# Side-chain swaps in a minibinder against a PemK/MazF family toxin

The target is a PemK/MazF family toxin from a type II toxin-antitoxin system of a Candidatus Diapherotrites archaeon. Its site spans strands, loops and a helical segment, and mixes hydrophobic side chains with charged ones, most of them acidic.

Target sequence: MTQKTSLNYEQGQLAVADVLFSNQVGIKRRPVLVISRAEFNEHADDLILLRISSSPARARFDVNLSNEDVIGGELKTTSSIMVDFPATLQKDLVVKIVGKISEQKLAEVKQKMRELYGL

Starting minibinder, 66 residues: MSEELINKVRGHIRQMREARRNKDLEAAREAVRVALADAKATGNPEVYALLKDVGERIIAQVEAMQ

Here is the predicted structure of the unmutated complex.
């Protein structure tokens, strides 16, 4: 059986990726949340991600993320998922999968997305 | 980094991915060689390290497909 690399990316996975910035910041290895669903991930060259801040939630569309929300991994610090900060990234810039968020936290993220988009 | 440099990096990774899609080990090695030569010419060690890391992973994946 042939297994494609894109089949390994699922919505809700936490990853470490090399993010390219178009300014003096350059390249930063950062935690991100895979928010595009598996069907999209399978066929695309890119993933759609939400940025994760190392700070607690501060803005309206931030969602708090703590170690209790993470399955199969851990966070270094209390963090937040920035729901209004999606980004695209080439799959091959994902360094590793470090876990996934709980179904409850993913539902919270999706609710904030519905609020953001008026759905 | 400059938008031009970012586009070059994206282009190199795309060529490596194409070689992997074709299961073509020789093409993958060539794509990595070209990417590293280009990165060296720009004098940006951070970009060189990135492309080397990505390239080594892709070559290993293609080797596993042989």
């Amino acid at each position: 059986m042939t297994q494609k690399t894109s089949l390994n990316y699922e919505q809700g996975q936490l990853a470490v990726a090399d993010v390219l910035f178009s300014n003096q910041v350059g390249i930063k290895r950062r935690p991100v949340l895979v928010i595009s669903r598996a069907e999209f991930n399978e066929h695309a060259d890119d993933l759609i991600l939400l940025r994760i801040s190392s700070s607690p939630a501060r803005a309206r569309f931030d969602v708090n993320l703590s170690n209790e929300d993470v399955i199969g991994g851990e966070l270094k610090t209390t963090s937040s998922i920035m729901v209004d900060f999606p980004a695209t990234l080439q799959k091959d810039l994902v360094v590793k999968i470090v876990g996934k968020i709980s179904e409850q936290k993913l539902a919270e993220v999706k609710q904030k997305m519905r609020e953001l988009y008026g759905l | 980094m400059s938008e031009e440099l970012i586009n070059k990096v994206r282009g190199h990774i795309r060529q490596m991915r194409e070689a992997r899609r074709n299961k073509d080990l020789e093409a993958a090695r060539e794509a990595v060689r070209v990417a590293l030569a280009d990165a060296k010419a720009t004098g940006n060690p951070e970009v060189y390290a990135l492309l080397k890391d990505v390239g080594e992973r892709i070559i290993a994946q293609v080797e596993a497909m042989q």

The binder meets the site with its N-terminus and its first and third helices. Each round applies one or more swaps to the best design so far, called the reference. All structures and effects on binding described here are computed rather than measured.

## Round 1: Asp53Glu

Binder Asp53, in helix 3, forms a salt bridge with target Arg29 while lying near the like charge of target Asp18. Variant Asp53Glu shows a predicted gain in affinity and becomes the reference. Glutamate has the same two neighbours, and binder Glu3 gains a hydrogen bond to target Ser22. The extra methylene may let the carboxylate settle more favorably between attraction and repulsion.

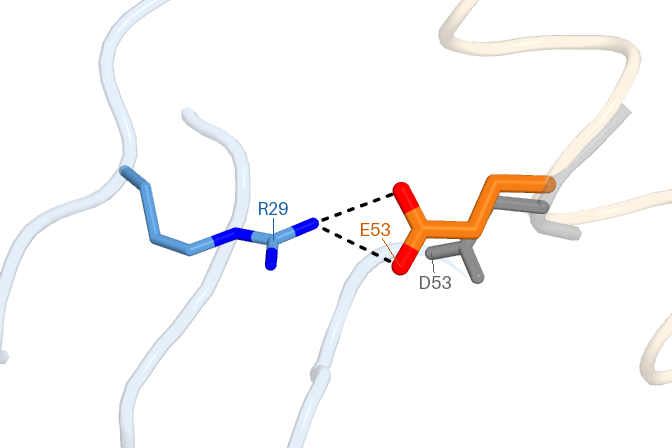
Asp53Glu beside target Arg29, with the old side chain gray, the new one orange and the target blue. Only one of the repeated predictions is pictured each time, with dashes for its possible hydrogen bonds; only those that persist from model to model count as bonds in the text.

## Round 2: Met1Tyr/Val9His/Arg17Lys/Glu53Tyr

Binder Met1 lies along the target's Phe21 to Ile27 stretch, Val9 rests on target Leu20, Arg17 pairs with target Asp45 and Asp92, and Glu53 with target Arg29. With these four swaps, the binder is predicted to grip the target far worse. No reliable bound arrangement emerges, so the loss cannot be traced to any one contact.

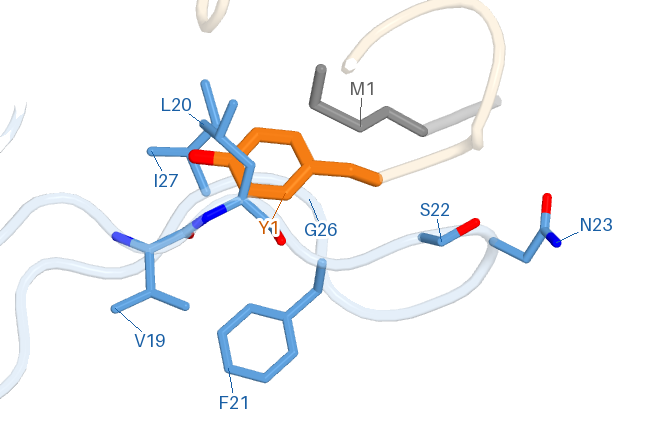
Met1Tyr, overlaid on the earlier design's pose, with target Val19 to Asn23, Gly26 and Ile27.

## Round 3: Glu53Val

Binder Glu53, the partner of target Arg29, now changes alone. With Glu53Val in place, the binder is expected to underperform the reference by a wide margin. Valine finds no lasting contact with the target. Removing the charge ends the repulsion from target Asp18, but the salt bridge appears to be worth much more.

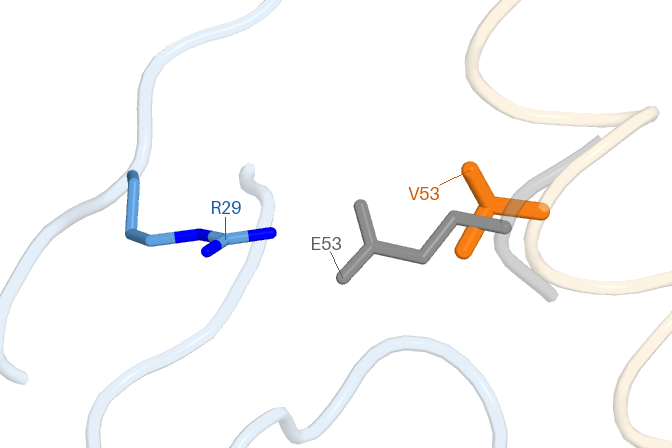
Glu53Val beside target Arg29.

## Round 4: Ile13Leu/Glu46Asp

Binder Ile13, in helix 1, sits against target Gln90 and Leu93, while Glu46, in helix 3, grazes target Gly26 and Ile27. The modelled effect of Ile13Leu/Glu46Asp is to reduce binding sharply. Leucine keeps the same partners, but among other shifts, binder Arg17 trades its salt bridge to target Asp92 for a hydrogen bond to Gln90. Leucine's different branching may reseat helix 1, although neither swap is isolated.

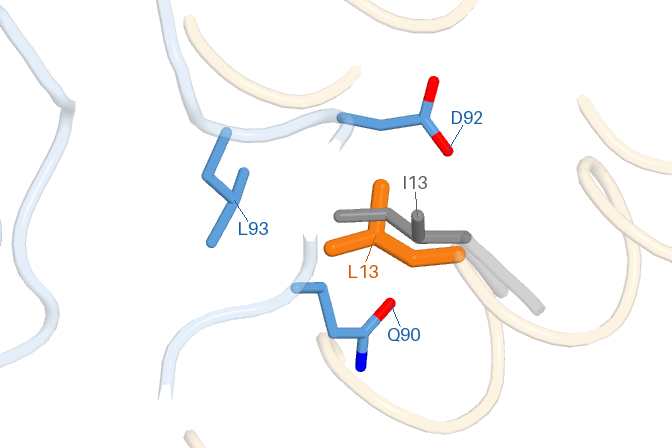
Ile13Leu with target Gln90, Asp92 and Leu93.

## Round 5: Arg14Tyr

Binder Arg14, in helix 1, makes only glancing contact with target Asp45 and Gln90. With Arg14Tyr, the binder is predicted to rank below the reference. Tyrosine is just as loosely engaged, and binder Glu3 loses its hydrogen bond to target Ser22. A positive charge may be useful near this acidic patch even without a direct salt bridge.

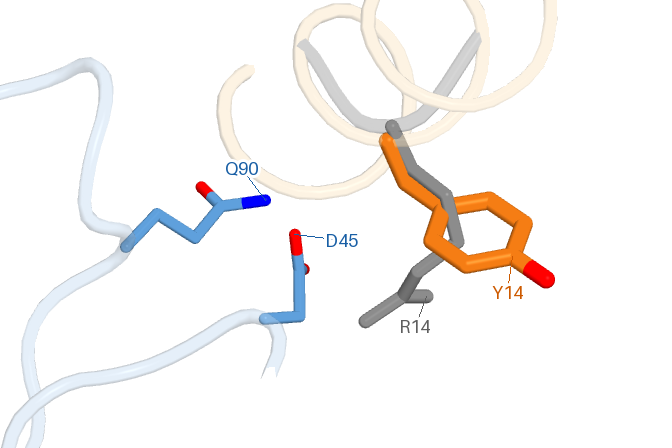
Arg14Tyr with target Asp45 and Gln90.

## Round 6: Met1Ala

Binder Met1 makes backbone-to-backbone hydrogen bonds with target Phe21 and Asn23 and leans on Gly26 and Ile27. The Met1Ala change decreases the binder's computed affinity. Alanine holds none of these contacts steadily, and the bond from binder Glu3 to target Ser22 also goes. Side-chain packing probably keeps the terminus in position for its backbone bonds.

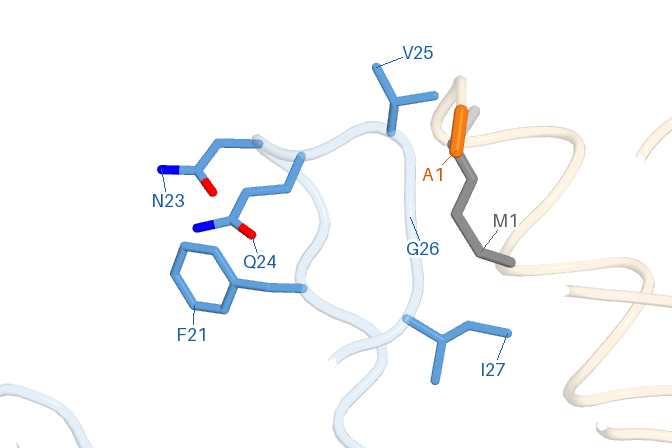
Met1Ala with target Phe21 and Asn23 to Ile27.

## Round 7: Met1Leu

The same methionine, bonded to the target loop and resting on Gly26 and Ile27, is swapped for leucine. Variant Met1Leu shows a predicted gain in affinity and is carried forward. Leucine retains those contacts and adds target Leu20. Binder Glu46 settles against target Ile27, while Glu3 releases target Ser22. A bulky hydrophobic side chain with less flexibility than methionine plausibly anchors the terminus better.

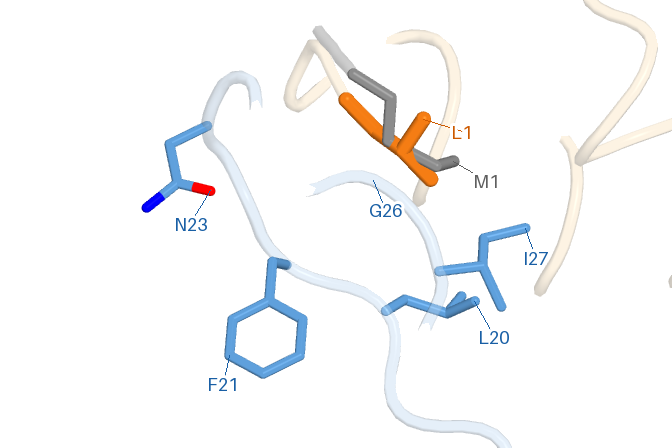
Met1Leu with target Leu20, Phe21, Asn23, Gly26 and Ile27.

## Round 8: Arg17Lys/Val47Ile

Binder Arg17 bridges target Asp45 and Asp92 but lies near the positive Lys91, and binder Val47 brushes target Ile27. With Arg17Lys/Val47Ile, the binder is predicted to grip the target far worse. Lysine bonds to Asp45 and still touches Asp92, though without that salt bridge, while isoleucine remains peripheral. Keeping a positive charge with less compensation may be costly, but the swap at position 47 could also contribute.

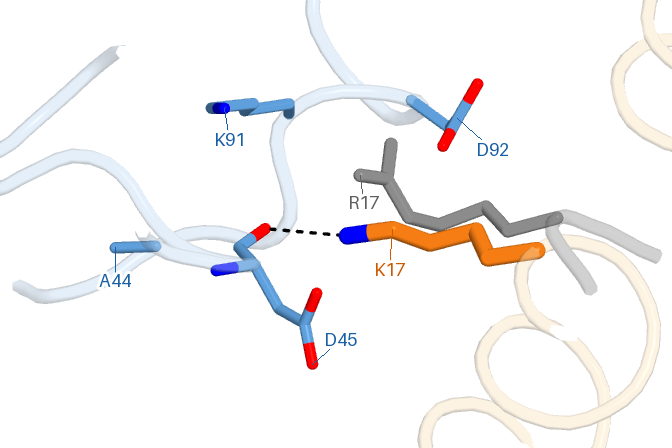
Arg17Lys with target Ala44, Asp45, Lys91 and Asp92.

## Round 9: Glu3Gln/Arg17Ser

Binder Glu3 now only skims target Ser22, and Arg17 still pairs with target Asp45 and Asp92 beside Lys91. With Glu3Gln/Arg17Ser in place, the binder is expected to outperform the reference, and both swaps are kept. Neither new side chain does much at the interface. However, binder Ile13 now reaches target Asp92, Ile6 reaches target Phe21, and Leu1 shifts a backbone bond from target Phe21 to Gln24, while some packing on target Ile27 is lost. Relief of crowding or of repulsion from Lys91 may offset the missing salt bridges, though the credit belongs to the pair.

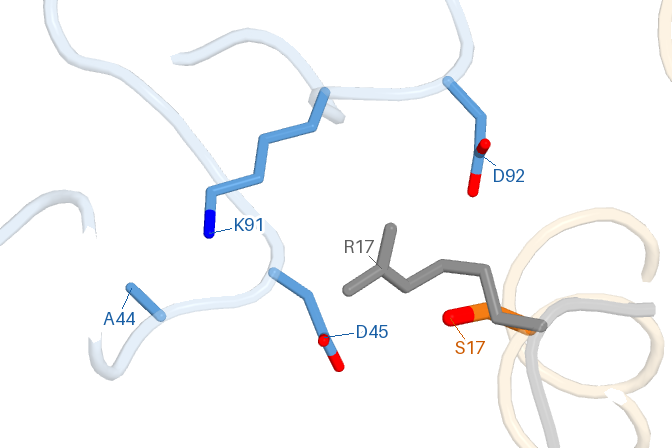
Arg17Ser with target Ala44, Asp45, Lys91 and Asp92.

## Round 10: Arg20His

Binder Arg20, late in helix 1, forms a salt bridge with target Asp92. In the prediction, Arg20His greatly reduces binding. Histidine scarcely reaches the aspartate, and a new hydrogen bond to it from binder Ser17 does not compensate. The position seems to need length and positive charge, which the shorter, mostly neutral histidine lacks.

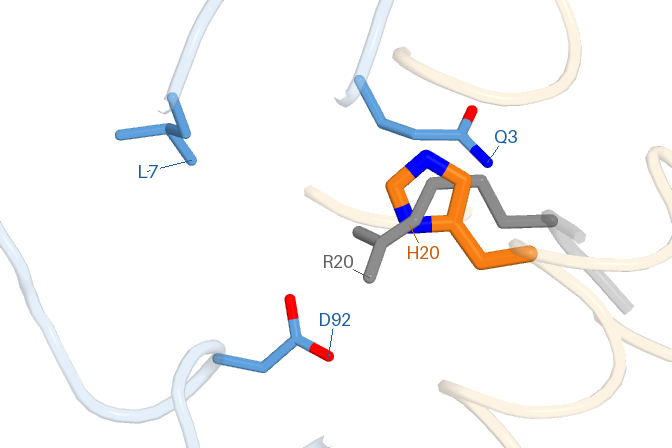
Arg20His with target Gln3, Leu7 and Asp92.

## Round 11: Ile13Gly

Binder Ile13 nestles among target Gln90, Asp92 and Leu93. With Ile13Gly, the binder is predicted to rank far below the reference. Glycine keeps only a faint contact with Gln90, and binder Arg10 loses its salt bridge to target Asp46. Deleting the side chain probably leaves a gap in the interface, and glycine may also loosen the helix.

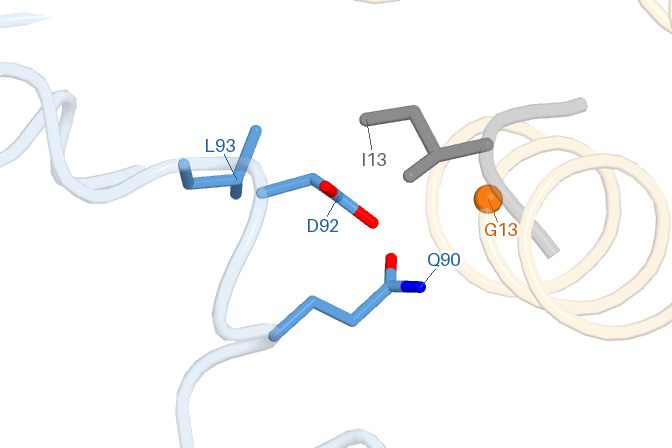
Ile13Gly with target Gln90, Asp92 and Leu93.

## Round 12: Leu1Val/Ile13Tyr

Binder Leu1 rests on target Leu20 and Gly26 and bonds to the loop backbone, while Ile13 contacts target Gln90, Asp92 and Leu93. The Leu1Val/Ile13Tyr change strongly decreases computed affinity. The binder cannot be placed with confidence, so there are no contacts to explain the result. Valine may be too short, tyrosine too large, or both.

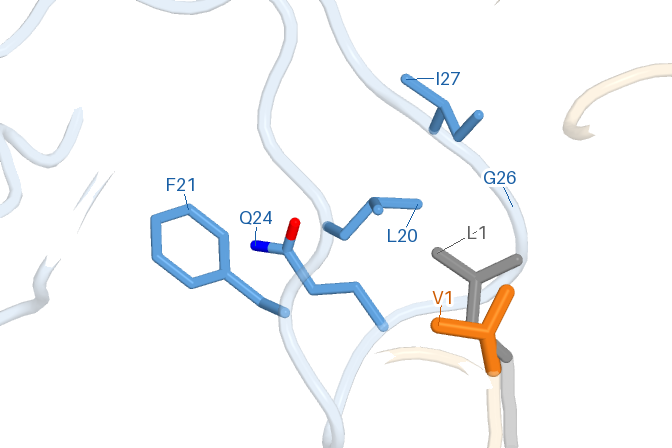
Leu1Val with target Leu20, Phe21, Gln24, Gly26 and Ile27.

## Round 13: Gln3Asn/Arg10Glu/Glu46Leu/Arg57Gln

Binder Gln3 grazes target Ser22, and Arg10 engages target Asp46 and Gln90. Binder Glu46 and Arg57 hydrogen-bond to the target backbone at Ile27 and Asp92, respectively. The variant with all four swaps shows a large predicted loss in affinity. Its position on the target is uncertain. Disturbing polar links on both helices at once may be responsible, but no single swap can be blamed.

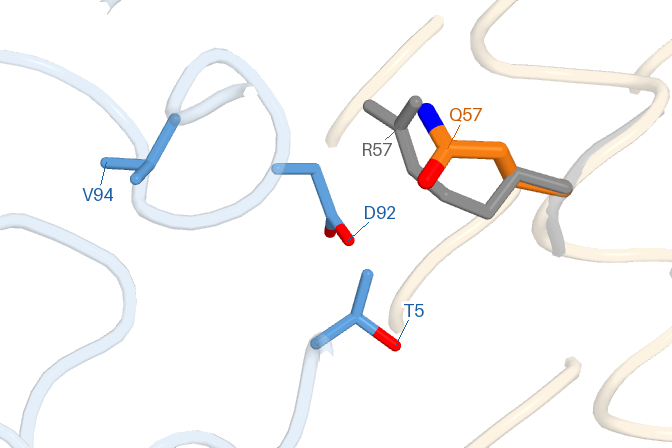
Arg57Gln, overlaid on the earlier design's pose, with target Thr5, Asp92 and Val94.

## Round 14: Ile6His/Gln61Asn

Binder Ile6, in helix 1, covers target Leu20, Phe21 and Ser22, whereas Gln61 just reaches target Thr5. With Ile6His/Gln61Asn, the binder is predicted to grip the target worse. Histidine keeps only Leu20, and asparagine has no stable partner. Binder Leu1 also slips off target Gly26, and Leu50 off target Leu20. A flat, polar ring may fit this surface less well than isoleucine, although its effect is not isolated.

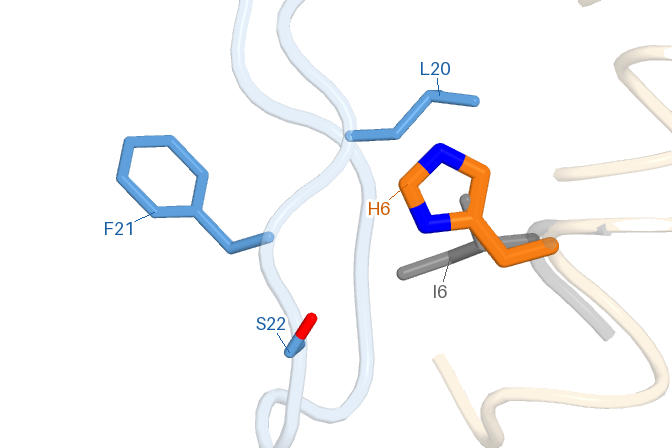
Ile6His with target Leu20, Phe21 and Ser22.

## Round 15: Arg10Glu/Arg21Lys/Asn22Gln/Glu63Lys

Binder Arg10 pairs with target Asp46 and contacts Gln90, and Arg21 pairs with target Asp45. Binder Asn22 and Glu63 have no persistent target contacts. With these four swaps in place, the binder is expected to outperform the reference, and it takes over that role.

Glu10 retains the backbone hydrogen bond to target Gln90, Lys21 preserves the salt bridge to Asp45, and the other two stay out of contact. Binder Arg14 takes over the pairing with target Asp46, and Leu1 returns to target Phe21 and Ile27. The handover to Arg14 probably makes the charge reversal tolerable, though the gain cannot be assigned to one swap. Arg10Glu also appears in round 13, which shows how little a combined loss says about each member.

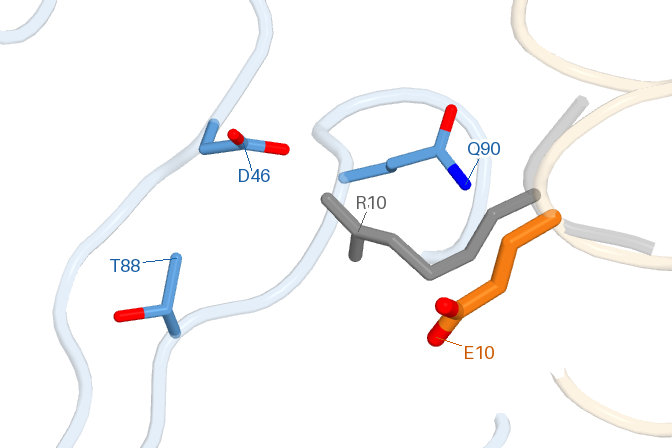
Arg10Glu with target Asp46, Thr88 and Gln90.

## Round 16: Ile6His/Val54Lys

Binder Ile6 lies against target Leu20 and Ser22, and Val54, in helix 3, lightly touches target Asp92. The modelled effect of Ile6His/Val54Lys is to reduce binding. Histidine contacts Leu20 and bonds to its backbone. Lysine pairs with target Asp18 and engages Asp92 and Leu93, but approaches the positive Arg29. Meanwhile binder Leu1, Leu50 and Ile58 each lose packing. Repulsion and a poorer fit may outweigh the added polar bonds, and Ile6His, shared with round 14, remains a suspect.

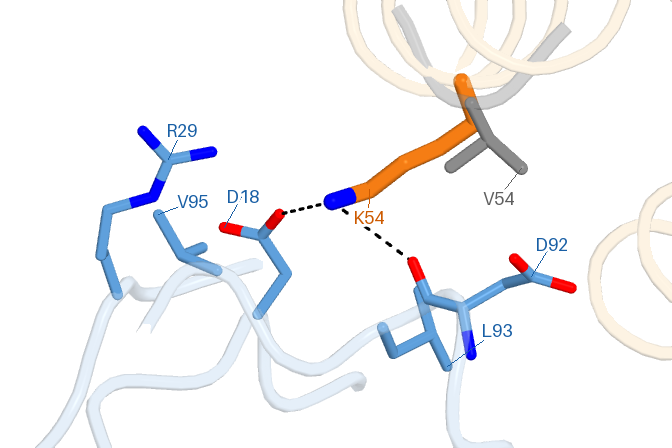
Val54Lys with target Asp18, Arg29, Asp92, Leu93 and Val95.

## Round 17: Arg20Gln/Glu46Pro

Binder Arg20 pairs with target Asp92, while Glu46 rests on target Ile27 and bonds to its backbone. With Arg20Gln/Glu46Pro, the binder is predicted to rank far below the reference. Both new residues make only marginal contact. As in round 10, a hydrogen bond from binder Ser17 to Asp92 seems a poor substitute for the salt bridge, and proline's inability to bond to Ile27 may add to the cost.

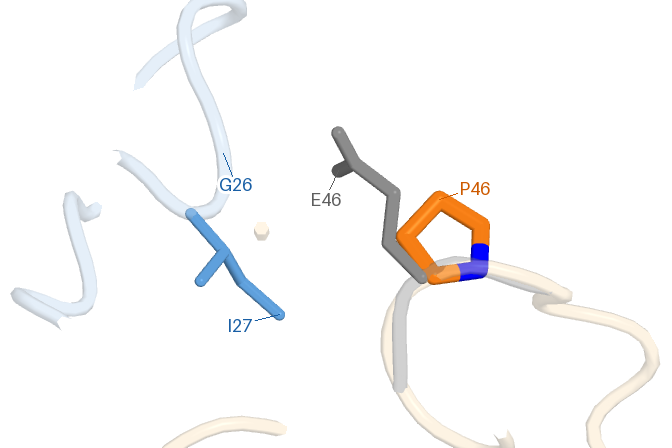
Glu46Pro with target Gly26 and Ile27.

## Round 18: Leu1Tyr/Ile13Thr/Glu53Asp/Ile58His

Binder Leu1 holds the target's Leu20 to Ile27 stretch, Ile13 meets target Gln90, Asp92 and Leu93, Glu53 pairs with target Arg29, and Ile58 leans on target Asp92. The combined change greatly decreases computed affinity. No dependable complex is obtained, leaving the cause unresolved. Round 1 does suggest that the return to aspartate is unhelpful.

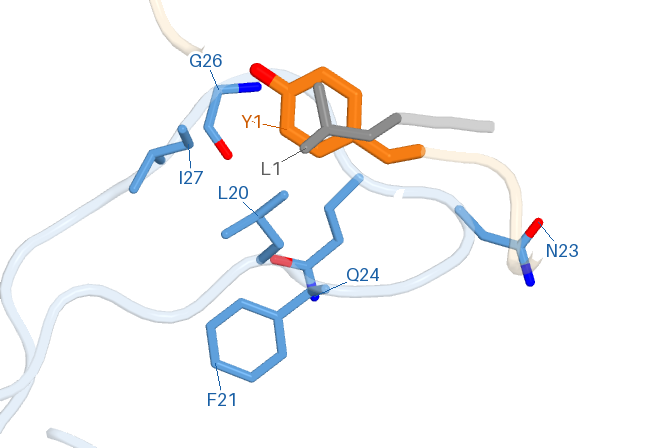
Leu1Tyr, overlaid on the earlier design's pose, with target Leu20, Phe21, Asn23, Gln24, Gly26 and Ile27.

## The final design

The best design is that of round 15, predicted to bind far better than the start. It carries Met1Leu, Glu3Gln, Arg10Glu, Arg17Ser, Arg21Lys, Asn22Gln, Asp53Glu and Glu63Lys, and its interface is modelled with confidence.

Final sequence: LSQELINKVEGHIRQMSEARKQKDLEAAREAVRVALADAKATGNPEVYALLKEVGERIIAQVKAMQ

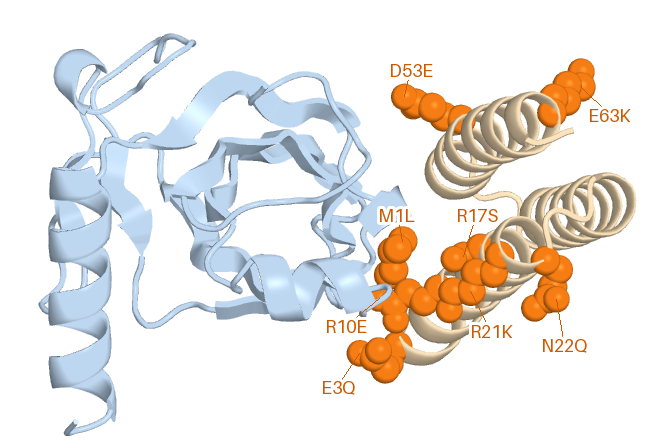
The final complex, with the target pale blue, the binder pale orange and the side chains that differ from the start as orange spheres.

## What this target wants from a binder

The predictions favor aliphatic side chains against target Leu20, Ile27 and Leu93. At binder position 1, leucine is preferred to methionine, and methionine to alanine, apparently because packing secures the backbone bonds to the target loop. Binder Ile13 seats helix 1 against target Gln90, Asp92 and Leu93. Every variant replacing it is predicted to be much weaker, although only glycine is tested alone. Binder Ile6, Val9, Leu50 and Ile58 complete the packing.

Around this surface, the predictions favor long side chains of complementary charge: binder Arg20 for target Asp92, Arg14 for target Asp46 and Glu53 for target Arg29. Binder Lys21 pairs with target Asp45, and Glu46 and Arg57 bond to the target backbone, but their individual worth is not isolated. More salt bridges are not always better, since the favored design has serine at position 17 and valine at 54.

The predictions argue against stripping the side chain from binder position 1 or 13 and against removing the charge at 14, 20 or 53. More tentatively, they disfavor histidine at 6, lysine at 17, tyrosine at 1 and replacements of Glu46, all of which are seen only in combination with other swaps.